The target was SSCRP protein from leotiomyceta, or possibly one domain of it.

Target sequence: MKFFLALTSAILGAALAAPGQEMQKRQITEVTLFLYGAGDAGYSITVPTNGASIPIDNPLSVSRVSTVCGATCFLTGAQGSSVMVRCNQGADIGPPQPQVSAICFRN

Starting nanobody, numbered sequentially along the chain: QVQLVESGGGSVQAGGSLRLSCAASGNSLFHYRVGWFRQAPGKEREGVAALLSALGRTYYADSVKGRFTVSLDNAKNTVYLQMNSLKPEDTALYYCAAREPFVPSPWSSVESYDYWGQGTQVTVSA

Predicted complex (target, then binder):
């Protein structure tokens, strides 16, 4: 009877560290997109890198987009624009128009 | 979150050149407005130059226009200030600063910048 209890306790306690996740910088689970309007106008959004389509409800007319590293992103505009945005690059939207969705895929 | 470290300061004779570096860790400077500021003893901190790389925009104080050039090396996440034709009046502690691109403030407004380096000294002797 004593042996069973001791074995159960010792094994469980030591192994977990499950640390949950030591996933440091190797995986980027979301990226920031910067959406540039006229002048100093603009906004940023956070998009998961798992291919989920994220709706955008900001009516600002957007002329250019940039993304942080870790993903490749695609944006669809209210007037039919479709752009791909890569790490630390700008993508122009012509004609300027509100954006309605973004989807990002982890690199 | 961005951490900024300046380097490249030193002493030079008038007419000389120096190149300051502002290396960033954390977020990429490509998306931020990055400014160079300077402060001479007994004077207020003033804007020298600024860059918003994502839009290809640069700004210069009138006193340095044509002599100073700001640029980004995106791969190194480092902004440079190339300073040519230096004058004794350019003697100051030079700071790198960064802010979000969408703040509706003048490029030279010290109070609008959120992240600051610790500064690098430039001394120009006659």
């Amino acid at each position: 009877m004593k042996f069973f209890l001791a074995l159960t306790s010792a094994i469980l306690g030591a192994a977990l560290a499950a640390p949950g996740q030591e996933m440091q910088k190797r995986q980027i689970t979301e990226v920031t997109l910067f959406l540039y309007g006229a002048g100093d106008a603009g906004y940023s959004i956070t998009v998961p890198t798992n291919g989920a389509s994220i709706p955008i409800d900001n009516p600002l007319s957007v002329s250019r987009v940039s993304t942080v590293c870790g993903a490749t992103c695609f944006l669809t505009g209210a007037q039919g624009s479709s752009v791909m945005v890569r790490c630390n690059q700008g993508a122009d939207i012509g004609p300027p128009q509100p954006q309605v969705s973004a989807i990002c895929f982890r690199n | 979150q961005v951490q900024l470290v300046e380097s490249g300061g030193g002493s030079v004779q008038a007419g000389g050149s120096l190149r300051l570096s502002c290396a960033a860790s954390g977020n990429s400077l490509f998306h931020y407005r990055v400014g160079w500021f300077r402060q001479a003893p007994g004077k207020e901190r003033e804007g020298v130059a600024a860059l918003l790389s994502a839009l290809g925009r640069t700004y210069y104080a009138d006193s340095v226009k044509g002599r100073f050039t700001v640029s980004l090396d995106n791969a190194k996440n480092t902004v440079y200030l190339q300073m040519n034709s230096l004058k004794p009046e350019d003697t100051a502690l030079y700071y790198c600063a960064a802010r979000e691109p969408f703040v509706p403030s003048p490029w030279s407004s010290v109070e609008s910048y959120d992240y600051w380096g610790q500064g690098t000294q430039v001394t120009v002797s006659a």

All structures and binding effects described here came from computational prediction, not from laboratory tests.

## Mutant 1: F102L

The binder's Phe102, in CDR3, lay against target Phe34, Leu35, Tyr36, Ala41, Gly42 and Tyr43. With F102L, predicted affinity fell relative to the starting design, so the edit was dropped. Leucine reached only Tyr36, Gly42 and Tyr43, probably because it lacked the ring's broad face for covering this aromatic patch.

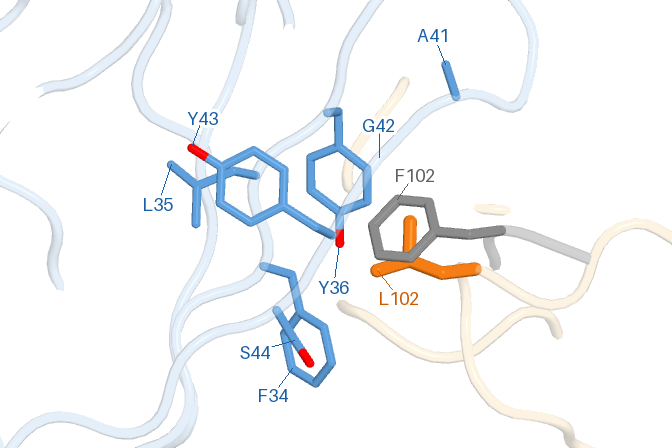
F102L near target Phe34, Tyr36 and Tyr43, with the old side chain gray, the new one orange and target residues blue. These views use one predicted model apiece and draw its polar contacts as dashes; some don't hold up in repeat predictions, and the text doesn't count them.

## Mutant 2: F30L

In CDR1, the binder's Phe30 rested on target Ser66, Asn88 and Gln89. For F30L, we would expect binding about on par with the starting design's, and phenylalanine stayed. Leucine lost Ser66 but held Asn88 and Gln89, suggesting that an aromatic ring was dispensable here.

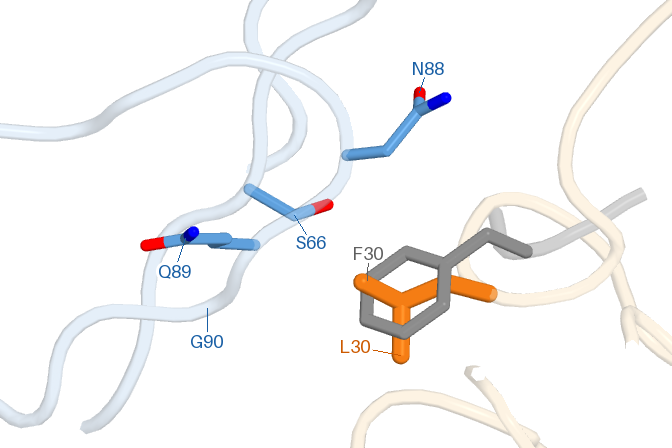
F30L beside target Ser66, Asn88 and Gln89.

## Mutant 3: F30W

F30W enlarged the same binder ring that met target Ser66, Asn88 and Gln89. This mutant far underperformed the starting design in predicted binding and was discarded. It could not be placed reliably on the target, perhaps because the indole was too bulky.

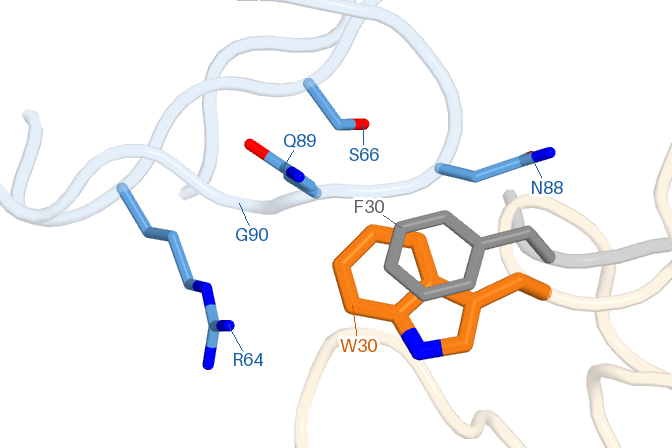
F30W with target Arg64, Ser66, Asn88 and Gln89.

## Mutant 4: H31N

The binder's His31, in CDR1, touched target Phe34, Ser66, Thr67 and Val68, and hydrogen-bonded to Ser66, Asn88 and the Thr67 backbone. In the H31N mutant, the modelled association was stronger, making it the best design so far.

Asparagine kept the Phe34 contact and the bonds to Ser66 and Thr67, while giving up Val68 and Asn88. Elsewhere, binder Arg57 gained a salt bridge to target Asp40. A smaller polar side chain may have made the useful bonds with less crowding.

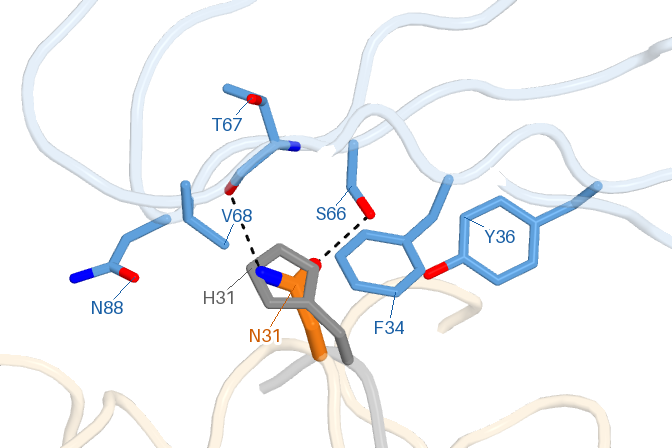
H31N among target Phe34, Ser66, Thr67, Val68 and Asn88.

## Mutant 5: F30T

With Asn31 in place, the binder's Phe30 leaned on target Asn88 and Gln89. F30T sharply reduced predicted affinity relative to the best design so far and was rejected. Threonine made no lasting contact, and binder Ser28 and Asn74 lost interactions with target Asn88. It was probably too short and polar to fill the site.

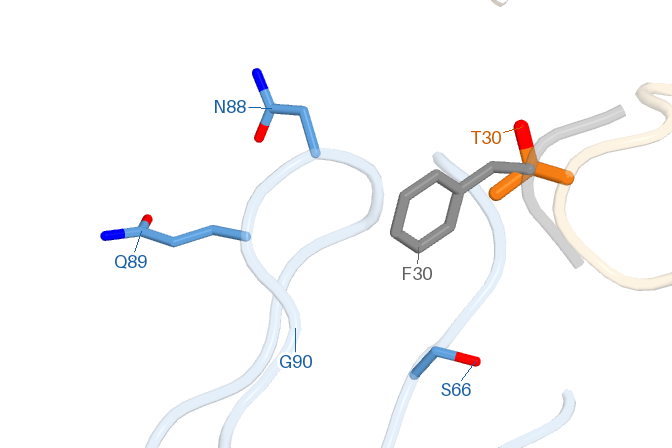
F30T near target Asn88 and Gln89.

## Mutant 6: R57L

The binder's Arg57, in CDR2, formed a salt bridge with target Asp40 and a hydrogen bond to the Gly39 backbone. For R57L, expected binding was roughly level with the best design so far, and arginine was retained. Leucine had no stable hold on the target, and the binder shifted position. The charge pair therefore seemed optional, although the shift complicated that reading.

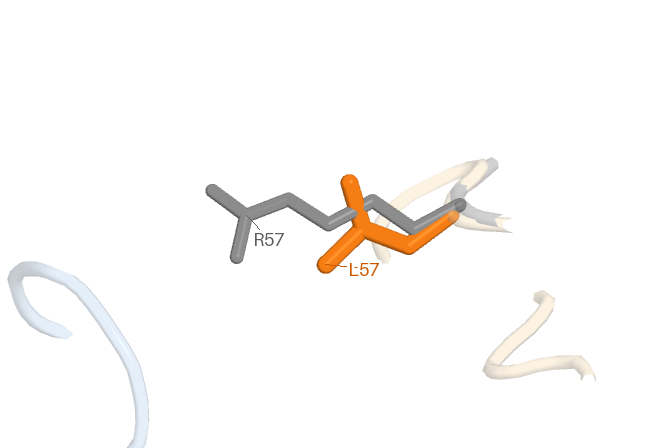
R57L, with the old binder overlaid on the new pose and no target residue near enough to draw.

## Mutant 7: F30L

F30L was tried again, now alongside Asn31, replacing the binder ring that lay on target Asn88 and Gln89. The mutant outperformed the best design so far in predicted binding and took its place.

Leucine kept both contacts. Binder Tyr59 gained a hydrogen bond to target Asp40, and framework Asn74 traded packing on target Asn88 for a bond to its backbone. Since this edit had been neutral beside His31, its value apparently depended on its neighbor, perhaps through how CDR1 settled.

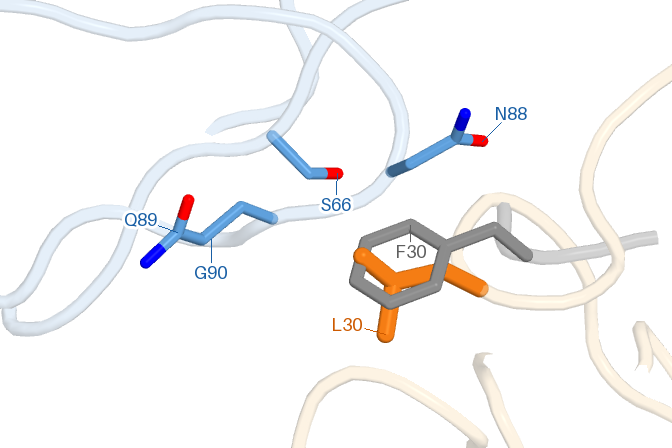
F30L next to target Ser66, Asn88 and Gln89.

## Mutant 8: A54S

The binder's Ala54, in CDR2, sat against target Tyr36 and hydrogen-bonded through its backbone to Arg64. In the A54S mutant, the computed association was weaker than in the best design so far, so alanine stayed. Serine kept both interactions and added a hydrogen bond to Arg64. The contacts did not explain the loss, though stripping water from the hydroxyl may have cost more than the bond returned.

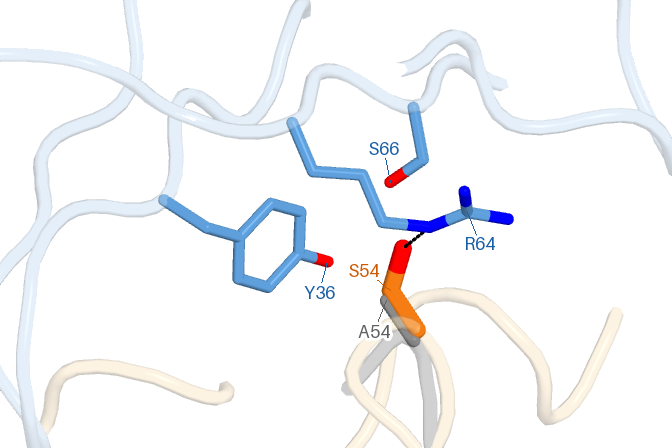
A54S with target Tyr36, Arg64 and Ser66.

## Mutant 9: N31G

The binder's Asn31 touched target Phe34 and hydrogen-bonded to Ser66 and the Thr67 backbone. N31G lowered predicted affinity far below that of the best design so far and was dropped. No dependable bound arrangement emerged. Glycine offered no side chain for those bonds and may also have loosened the loop.

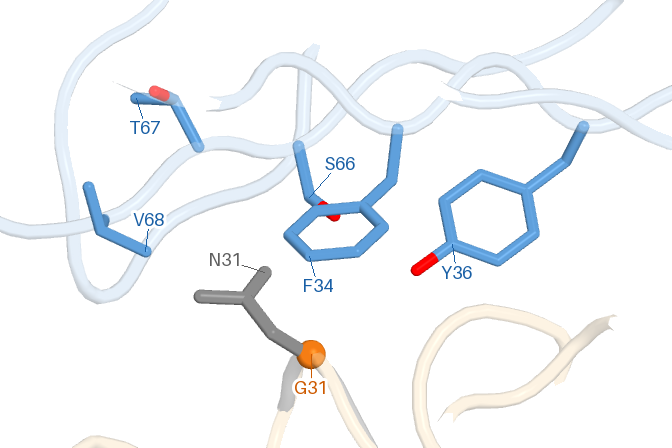
N31G overlaid on the earlier pose, near target Phe34, Ser66 and Thr67.

## Mutant 10: N31S

N31S shortened the same binder residue, which met target Phe34, Ser66 and Thr67. We would expect this mutant to bind more strongly, and it became the best design so far.

Serine preserved asparagine's interactions. Binder Asn27 gained packing and a hydrogen bond to the backbone at target Cys69, and binder Glu100 reached target Phe34. Meanwhile, binder Arg33 and Tyr59 lost their links to target Asp40. The compact hydroxyl plausibly let CDR1 sit closer while still bonding.

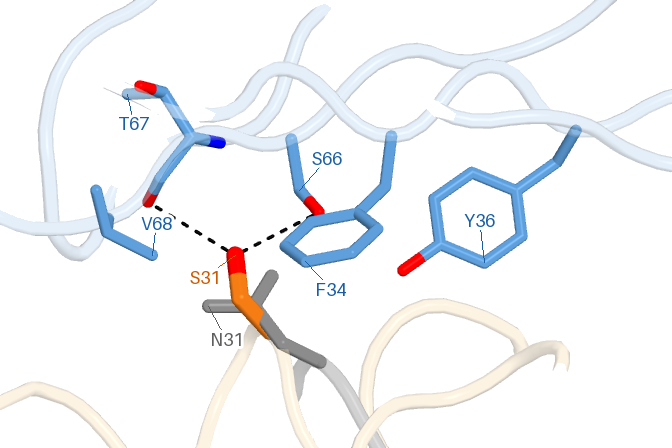
N31S among target Phe34, Ser66 and Thr67.

## Mutant 11: S31L

The binder's Ser31 contacted target Phe34 and bonded to Ser66 and the Thr67 backbone. The S31L mutant fell far short of the best design so far in predicted binding and was set aside. Its position on the target was uncertain. Leucine's side chain could not hydrogen-bond, and would probably have buried those polar groups without a partner.

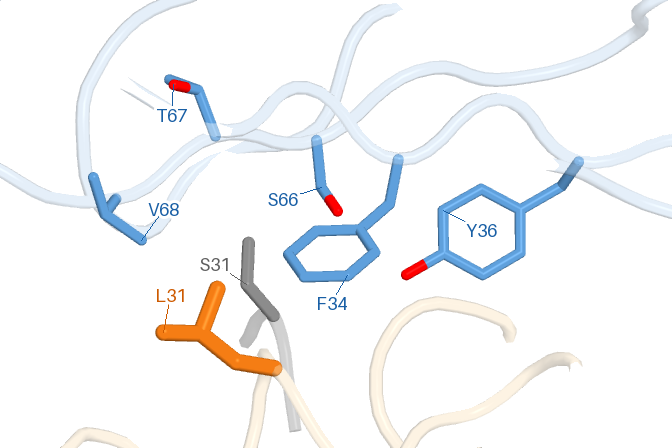
S31L near target Phe34, Ser66, Thr67 and Val68.

## Mutant 12: S31E

S31E put an acid in place of the binder serine facing target Phe34, Ser66 and Thr67. The modelled association was much weaker than in the best design so far, and serine remained. No trustworthy complex was obtained. Glutamate could accept hydrogen bonds, but its length and charge likely suited this site poorly.

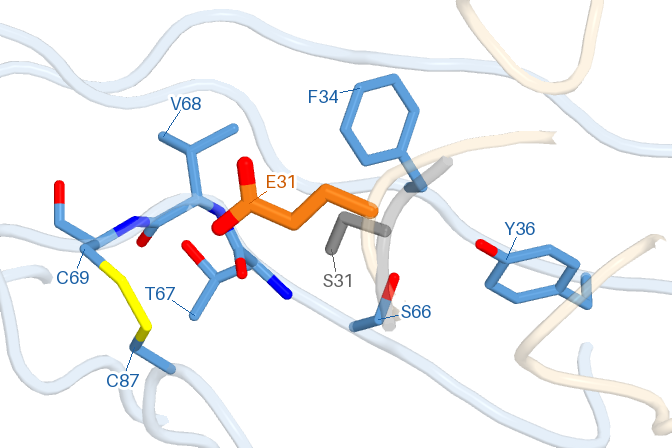
S31E overlaid on the earlier pose, with target Phe34, Ser66, Thr67 and Cys69.

## Mutant 13: L30K

The binder's Leu30 nestled against target Asn88 and Gln89. With L30K, predicted affinity dropped steeply relative to the best design so far, so leucine was kept. The mutant found no convincing placement. Although the target residues here were polar, they seemed to serve as a packing surface, ill suited to a flexible, charged chain.

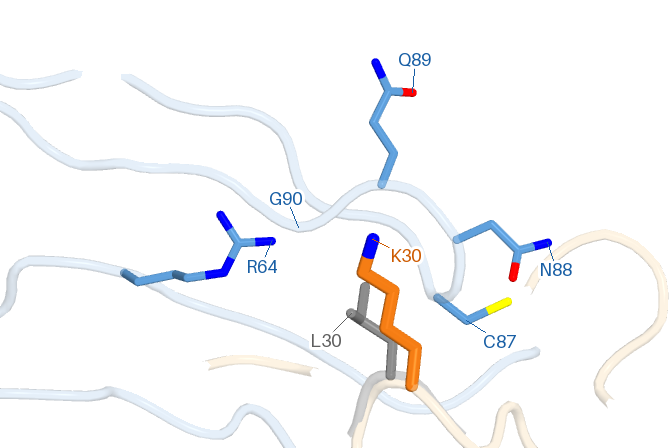
L30K with target Arg64, Asn88 and Gln89.

## Mutant 14: D114K

The binder's Asp114, in CDR3, only grazed target Lys2 and Phe4. For D114K, we would expect binding similar to that of the best design so far, and the edit was not adopted. Lysine made no persistent contact, so charge probably mattered little at this edge.

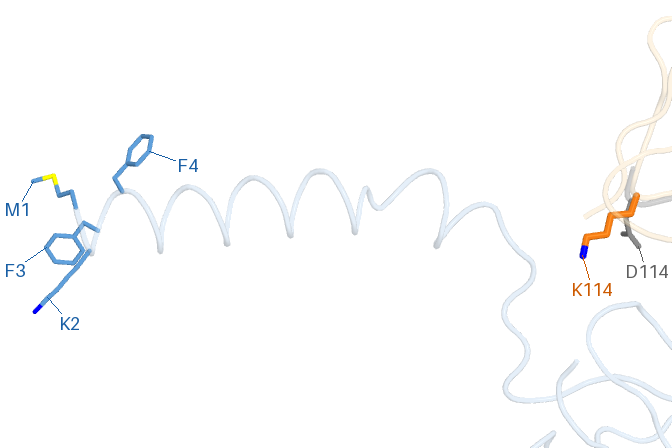
D114K near target Lys2 and Phe4.

## Mutant 15: E100I

The binder's Glu100, in CDR3, rested on target Phe34. The E100I mutant roughly matched the best design so far in predicted binding and was not carried forward. Isoleucine touched the same ring, suggesting that the contact needed only side-chain carbons and gained little from extra hydrophobicity.

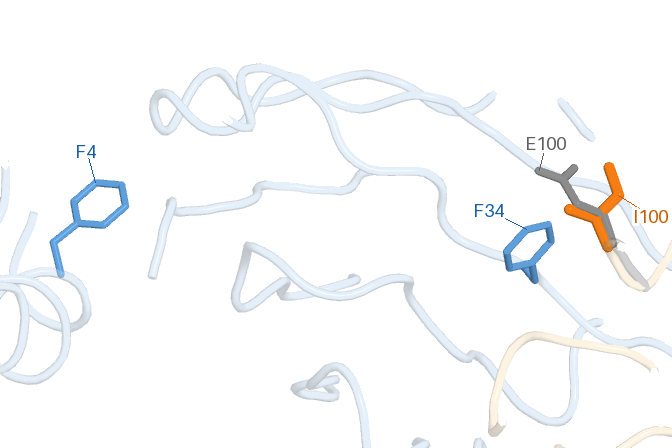
E100I beside target Phe4 and Phe34.

## Mutant 16: L52R

The binder's Leu52, in CDR2, just brushed target Tyr36. In the L52R mutant, the computed association was weaker than in the best design so far, and the edit was rejected. Arginine formed a salt bridge with target Asp40, but binder Leu55 came off target Arg64 and binder Glu100 came off target Phe34. The lost packing may have outweighed the new charge pair.

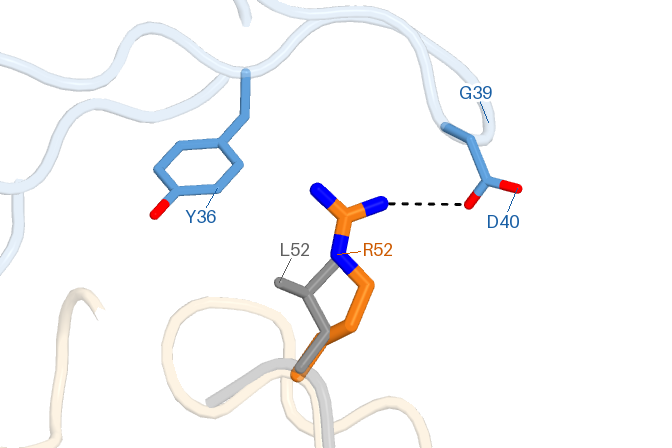
L52R with target Tyr36, Gly39 and Asp40.

## Mutant 17: Y113S

The binder's Tyr113, in CDR3, had no consistent contact with the target. Y113S greatly decreased predicted affinity relative to the best design so far and was discarded. The binding orientation became uncertain. Target contacts could not account for this, but the ring may have supported the shape of CDR3.

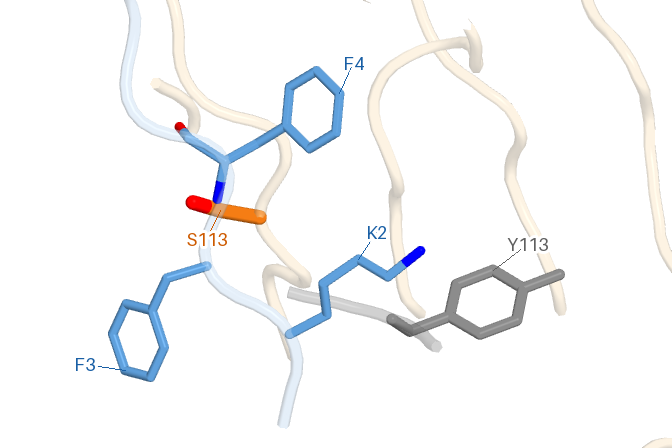
Y113S overlaid on the earlier pose, near target Lys2, Phe3 and Phe4.

## Mutant 18: P101I

The binder's Pro101, in CDR3, pressed against target Phe34 and Tyr36. For P101I, expected binding was far weaker than for the best design so far, so proline stayed. The complex could not be modelled with confidence. Proline probably both fitted against these rings and held the backbone so as to present the binder's Phe102.

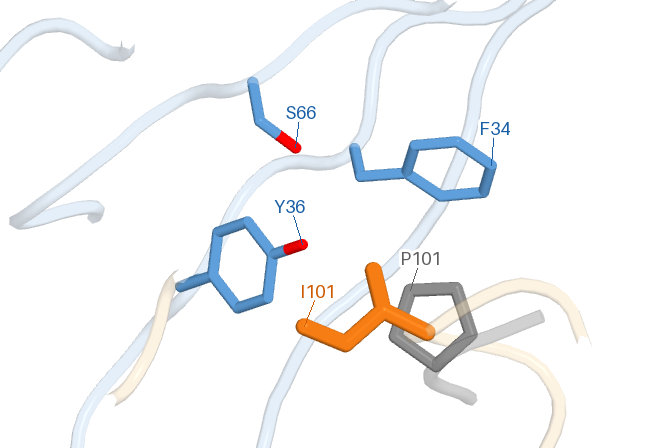
P101I overlaid on the earlier pose, with target Phe34, Tyr36 and Ser66.

## The resulting design

The best design overall was mutant 10, which differed from the start by F30L and H31S. It was predicted to bind far better than the starting nanobody, with a confidently modelled interface.

Final sequence: QVQLVESGGGSVQAGGSLRLSCAASGNSLLSYRVGWFRQAPGKEREGVAALLSALGRTYYADSVKGRFTVSLDNAKNTVYLQMNSLKPEDTALYYCAAREPFVPSPWSSVESYDYWGQGTQVTVSA

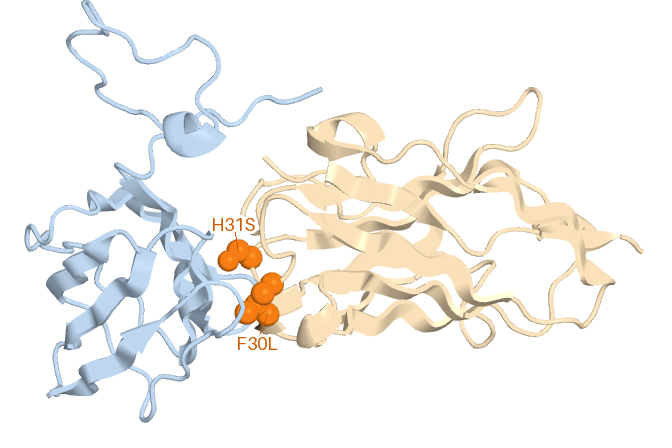
The whole final complex, with the target pale blue, the binder pale orange and side chains that differ from the start as orange spheres.

## What the target wanted

In the binder's CDR1, the predictions favored a medium-sized hydrophobic residue at position 30, against target Asn88 and Gln89. Leucine did best, while tryptophan, threonine and lysine fared badly. At position 31 they favored a small, uncharged side chain able to hydrogen-bond to target Ser66 and the Thr67 backbone. Serine led asparagine and then histidine, whereas glycine, leucine and glutamate were strongly disfavored.

On the target's aromatic patch of Phe34, Tyr36 and Tyr43, the predictions favored keeping the binder's rigid Pro101 and broad Phe102, with nonpolar Ala54 beside target Tyr36. They also favored retaining binder Tyr113, despite its lack of steady contact.

Binder positions 57, 100 and 114 each tolerated the edit tried. Added polar bonds at binder positions 52 and 54, to target Asp40 and Arg64, came with weaker predicted binding. Overall, the predictions favored close packing and a well-fitted polar residue at position 31 over extra salt bridges or hydrogen bonds.